# A minibinder for 5-carboxymethyl-2-hydroxymuconate isomerase

The target is 5-carboxymethyl-2-hydroxymuconate isomerase from Alphaproteobacteria. All structures and binding outcomes here are computed predictions, not laboratory measurements.

Target sequence: MPHCIIEYSKNLQKSIEPSALISVVHQAAIECGLFEPDDIRSRAVAFDDHQIRADKHSFIHVTLRIMIGRSTAQKQQLSREIMAALETLKLSSIIFSVEICDIDQTTYTKVTL

Starting binder: DEENLSEEERRRRRRLKHRLRRRVFRALLRAYRRYKEEGGEENEEAFERFLRTQKKLLALMEAIDKAF

Folding the sequences together gives this model.
Amino acid sequence: MPHCIIEYSKNLQKSIEPSALISVVHQAAIECGLFEPDDIRSRAVAFDDHQIRADKHSFIHVTLRIMIGRSTAQKQQLSREIMAALETLKLSSIIFSVEICDIDQTTYTKVTL
Amino acid sequence: DEENLSEEERRRRRRLKHRLRRRVFRALLRAYRRYKEEGGEENEEAFERFLRTQKKLLALMEAIDKAF
Repeated sequence: MPHCIIEYSKNLQKSIEPSALISVVHQAAIECGLFEPDDIRSRAVAFDDHQIRADKHSFIHVTLRIMIGRSTAQKQQLSREIMAALETLKLSSIIFSVEICDIDQTTYTKVTL
Repeated sequence: DEENLSEEERRRRRRLKHRLRRRVFRALLRAYRRYKEEGGEENEEAFERFLRTQKKLLALMEAIDKAF
């Protein structure tokens, strides 16, 4: 069950709607072909305060938590596709980062109601 | 049966939503790739064209999400 978690600096909201950011990342995760589209869960949180490189004003960090079992090459492809999607937003003075994390399936539980 | 028809309609709409979002997203990636091939930011006309296309495609993605 993939979770796309988007953390970003609040000052970015003047440049892009958070819903557009979520949409682009969510669709990029679908396009990788590693997941059922309906299983992907995406969300974003803005940080009111942040500190990064002095010459940059904003950040977006995307964490994909995915069920264990994908190869390193598959995870690298996923990371690159998310990054490519972020680049289409054409934002400036910003740091993008993406990380892929494995979910331990032996402790993961989900119910759909 | 009405309940079955409603459920089948919901599944059909979800499949259509996924297809439309995929097409819009692929168009966005293609537009960005073309912009880079045309020189990126060093080509002001290509840059402005990409920004206009990007706005339209993101608005379309939002409209699809709202309609479905």

The 68-residue binder lays two helices against the target. In the first, F25 nestles among target Q27, A28, E31 and A85, while R22 and R26 form salt bridges with target E31. In the second, Q54 hydrogen-bonds to the backbone of target T88 and L89. Each mutant is built from the running best and compared with it.

## The two helix faces

Q: What happens with R22W and L58I?

A: The mutant ranks lower, with no reliable placement on the target. Tryptophan cannot keep binder R22's salt bridge to target E31, and isoleucine reshapes a side chain that grazed target V24. Either could be responsible.

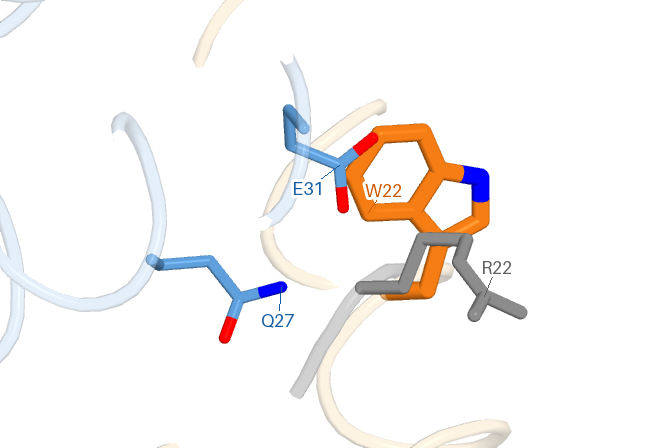
R22W near target Q27 and E31, overlaid on the earlier pose, with the old side chain gray, the new one orange and target residues blue. In every panel, a dashed line is a polar contact in that particular model; some don't hold up in repeat predictions, and the text doesn't count them.

Q: How do F25L and L58A fare?

A: They are predicted to weaken binding, and the pose becomes uncertain. Both shrink hydrophobic side chains. Leucine may not cover the broad target patch under binder F25, though its effect cannot be separated from the alanine's.

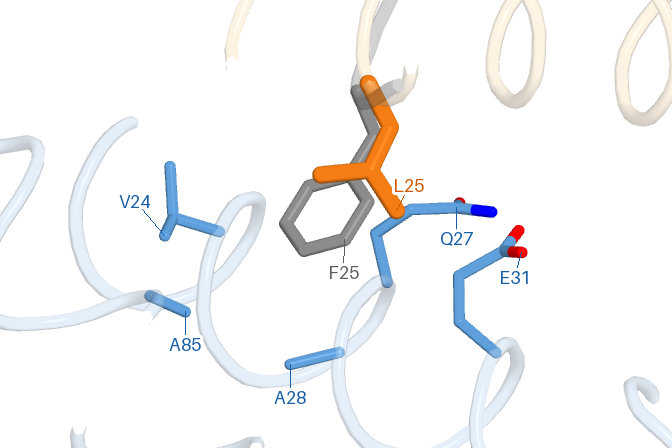
F25L overlaid on the earlier pose, with target V24, Q27, A28, E31 and A85.

Q: What about Y32P with D65L?

A: This mutant ranks lower and has no dependable pose. Proline removes a ring resting on target E87 and T88 and may distort the first helix. Leucine cannot make binder D65's hydrogen bond to target S23.

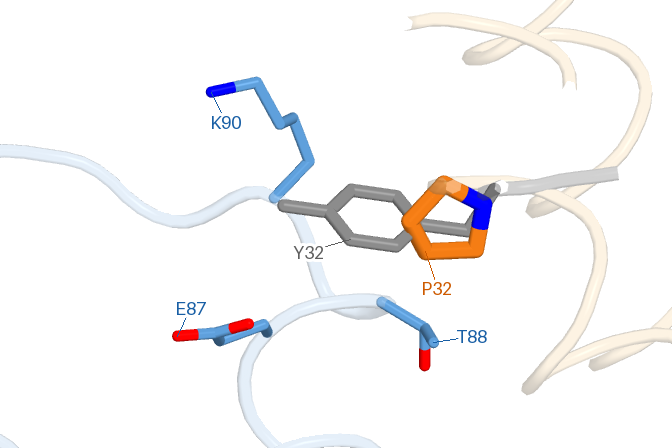
Y32P overlaid on the earlier pose, with target E87, T88 and K90.

## The rim of the interface

Q: What do H18R and E62V do?

A: The modelled interface improves, and both carry forward. Histidine lay against target P37, whereas the long, positive arginine forms a salt bridge with target D38. Valine replaces a glutamate that had no lasting contact and meets target A20, a suitably nonpolar partner. Binder L58 also settles against target L89.

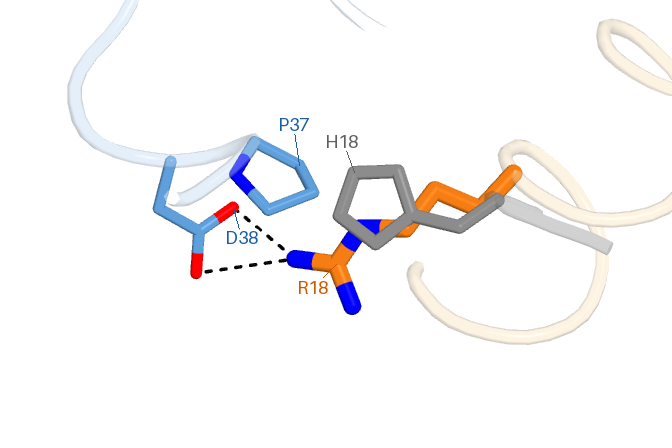
H18R with target P37 and D38.

Q: And L29M with F47D?

A: The pair is predicted to strengthen binding and joins the running best. Leucine only brushed target T88, but flexible methionine lies against both T88 and A84. Aspartate turns the old ring contact with target K90 into a salt bridge. Binder Y32 gains a hydrogen bond to target E87, while salt bridges from binder R22 to target E31 and binder E41 to target K90 disappear.

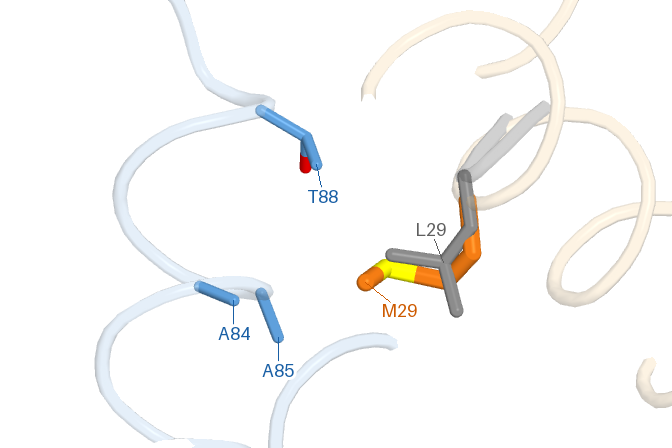
L29M with target A84, A85 and T88.

## Around target V24, Q27 and the 87–90 stretch

Q: What follows from R22Q, Y32G and F50Y?

A: The ranking holds about level, so none is kept. Glutamine loosens the contact with target E31, and glycine gives up those with target E87 and T88. Tyrosine's hydroxyl allows a hydrogen bond to the target T88 backbone, and binder K36 pairs with target E87. Gains and losses may cancel.

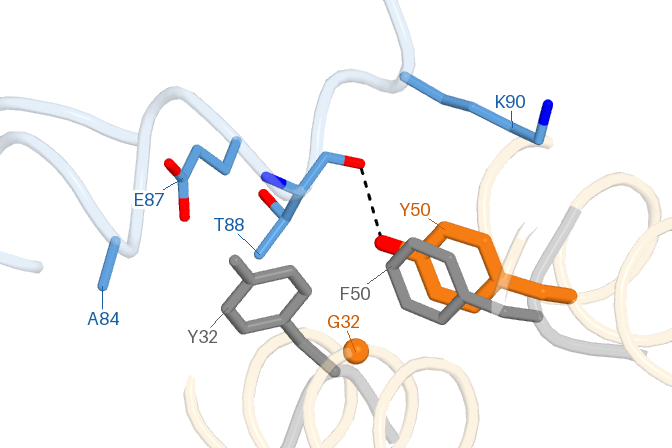
F50Y and Y32G with target A84, E87, T88 and K90.

Q: Where do R21L and L58F lead?

A: Predicted binding is essentially unchanged, and the running best stands. Leucine sits closer against target Q27 than arginine did. Phenylalanine extends position 58's reach from target L89 to I16, A20 and V24. The patch accommodates a ring, but the added contact brings no evident benefit.

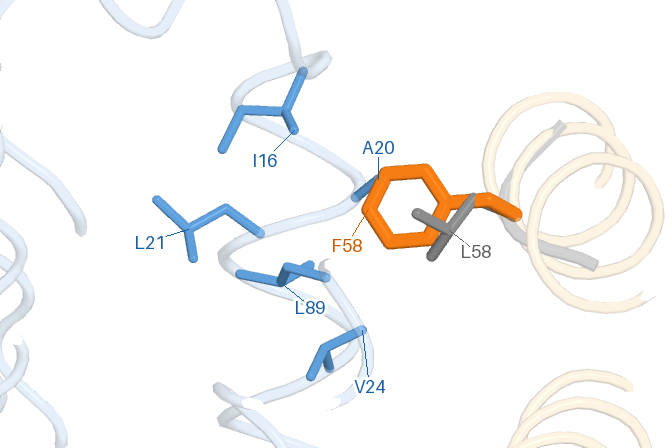
L58F with target I16, A20, L21, V24 and L89.

Q: How do D47N and M61Q compare?

A: They rank about the same and are not retained. Asparagine swaps the salt bridge to target K90 for a hydrogen bond, while binder E41 regains its bridge to that lysine, perhaps compensating. Glutamine rests against target S23 as methionine did.

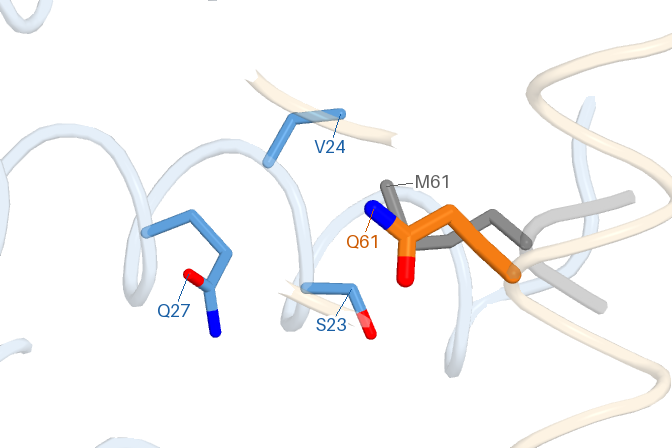
M61Q with target S23, V24 and Q27.

Q: What comes of R21Q and L51T?

A: The mutant ranks higher and becomes the running best. Glutamine, like arginine, only skims target Q27. Threonine turns leucine's glancing contact with target K90 into a hydrogen bond, plausibly a better match for a charged side chain. Binder M61 also meets target V24.

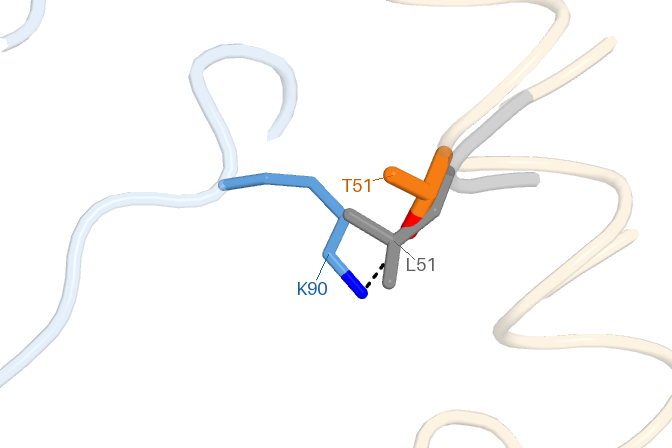
L51T with target K90.

Q: What is the effect of L28T and T51Q?

A: The modelled interface deteriorates, and both are dropped. Threonine still meets target T88, but offers less nonpolar surface than leucine. Glutamine lies against target K90 without the previous hydrogen bond. Binder F25 and M61 also lose touch with target V24, and new contacts elsewhere apparently fail to compensate.

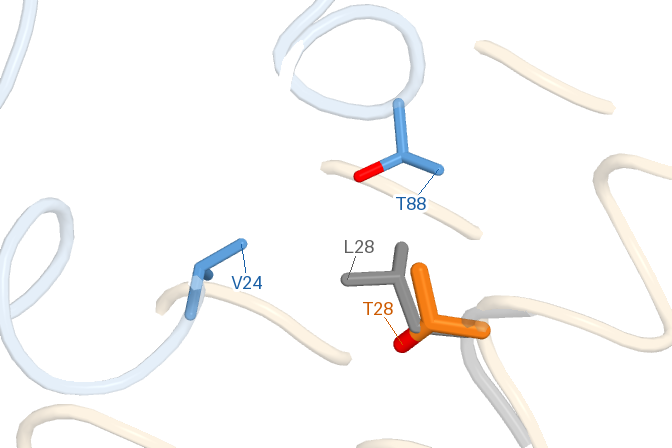
L28T with target V24 and T88.

Q: What about R22A, L28N and L58I together?

A: They are predicted to weaken binding and are discarded. Alanine, like arginine, is only marginally in contact with target Q27 and E31. Asparagine trades leucine's nonpolar contact with target T88 for a hydrogen bond. Isoleucine merely grazes target A20, V24 and L89, suggesting a poorer fit than leucine had against L89.

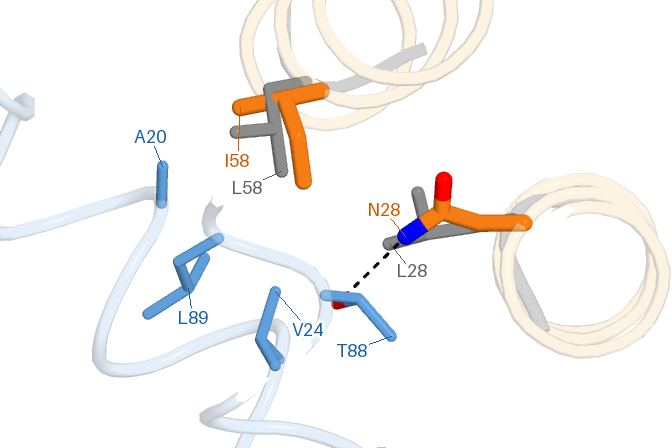
L58I and L28N with target A20, V24, T88 and L89.

Q: How does R11A with Y32H fare?

A: The ranking scarcely moves, and neither is adopted. Binder position 11 has no persistent target contact either way. Histidine keeps a ring against target E87 and T88 but loses the hydrogen bond to E87, which may therefore be dispensable.

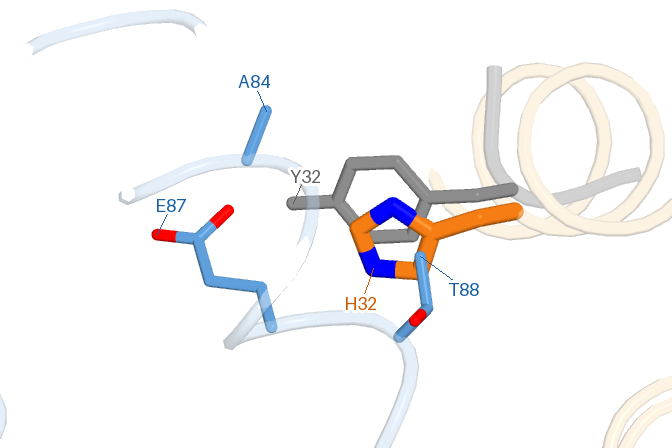
Y32H with target A84, E87 and T88.

Q: And Y32H with Q54V?

A: The modelled interface is about as good, so the running best remains. Histidine behaves as before. Valine gives up glutamine's hydrogen bonds to the target T88 and L89 backbone and leans on target L89 and K90, apparently an even exchange.

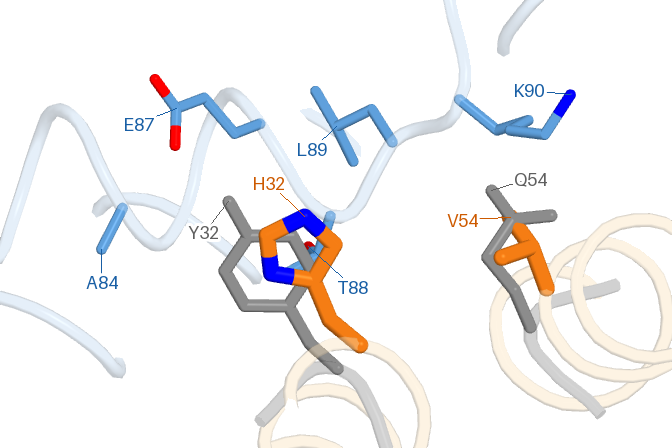
Q54V and Y32H with target A84, E87, T88, L89 and K90.

Q: What happens with R22I, M29I and Q54F?

A: The mutant ranks far lower and is set aside. Position 22 stays peripheral, while I29 loses methionine's contact with target A84 and only brushes T88. Phenylalanine replaces the backbone hydrogen bonds with bulk against target T88, L89 and K90, and binder F50 loses contact with T88. Since valine was tolerated at 54, crowding is a more plausible cause than the missing bonds, though no substitution is isolated.

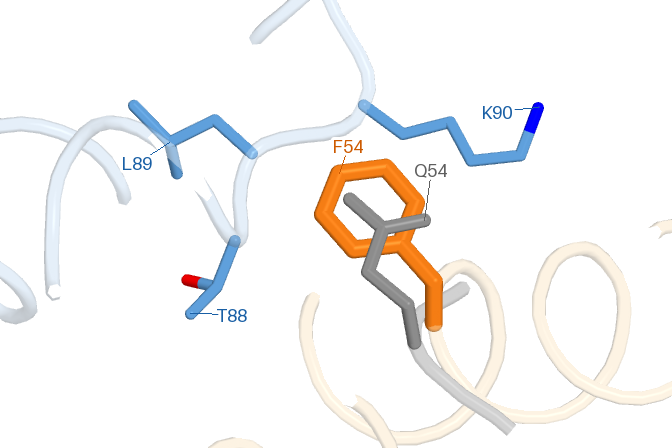
Q54F with target T88, L89 and K90.

Q: What do R34Q, F50Y and Q54V do?

A: They are predicted to strengthen binding, and all enter the running best. Binder position 34 has no stable target contact before or after. Tyrosine hydrogen-bonds to the target T88 backbone, possibly replacing a bond that Q54 supplied, while valine sits against nonpolar target L89. Binder L58 also reaches target I16 and A20. F50Y and Q54V each appeared earlier in mutants that ranked level, so they may complement each other.

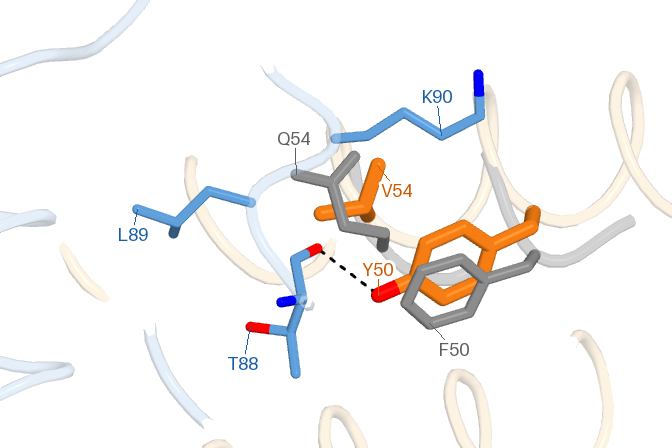
Q54V and F50Y with target T88, L89 and K90.

## Beside target D38 and A84

Q: What comes of R18E and M29V?

A: Predicted binding stays about the same, and neither is kept. Glutamate replaces the salt bridge to target D38 with a nearby like charge, and valine loses methionine's contacts with target A84 and T88. The contacts do not explain this tolerance, which cautions against crediting R18 or M29 alone for the earlier gains.

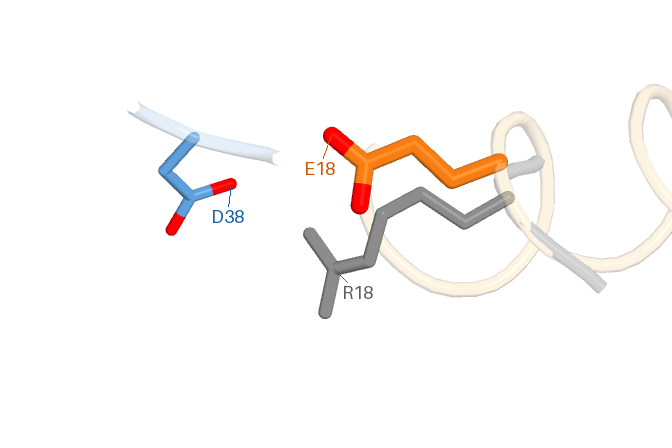
R18E with target D38.

## What this target wants

The best design overall carries H18R, R21Q, L29M, R34Q, F47D, F50Y, L51T, Q54V and E62V. It ranks far higher than the start, with a confidently predicted interface.

Final binder: DEENLSEEERRRRRRLKRRLQRRVFRALMRAYRQYKEEGGEENEEADERYTRTVKKLLALMVAIDKAF

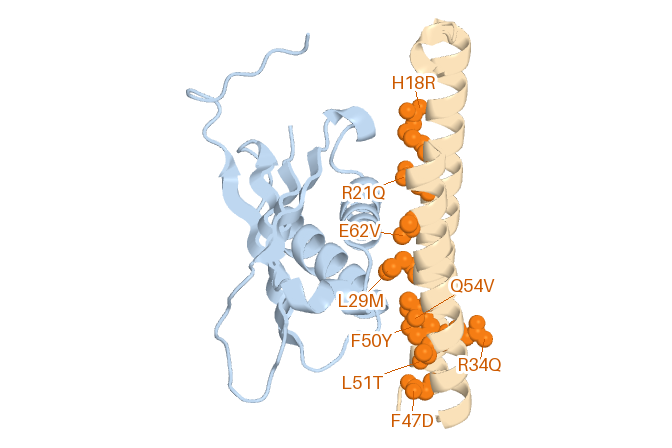
The final complex, target pale blue and binder pale orange, with side chains that differ from the start as orange spheres.

The predictions favor a hydrophobic core: an aromatic ring at binder 25 over target V24, Q27, A28, E31 and A85, and leucine at 28 against target T88. On the second helix, they favor valine at 54, leucine or phenylalanine at 58, and valine at 62, together covering target L89, I16 and A20.

Around that core, they favor polar partners: aspartate or asparagine at 47 and threonine at 51 for target K90, and tyrosine at 50 for the target T88 backbone. Binder R26 retains its salt bridge to target E31, while positions 18, 29 and 32 tolerate some variation.

The substitutions to avoid, judging from mutants that each combine several, are tryptophan at 22, leucine at 25, polar residues at 28, proline at 32, phenylalanine at 54, and alanine or isoleucine at 58.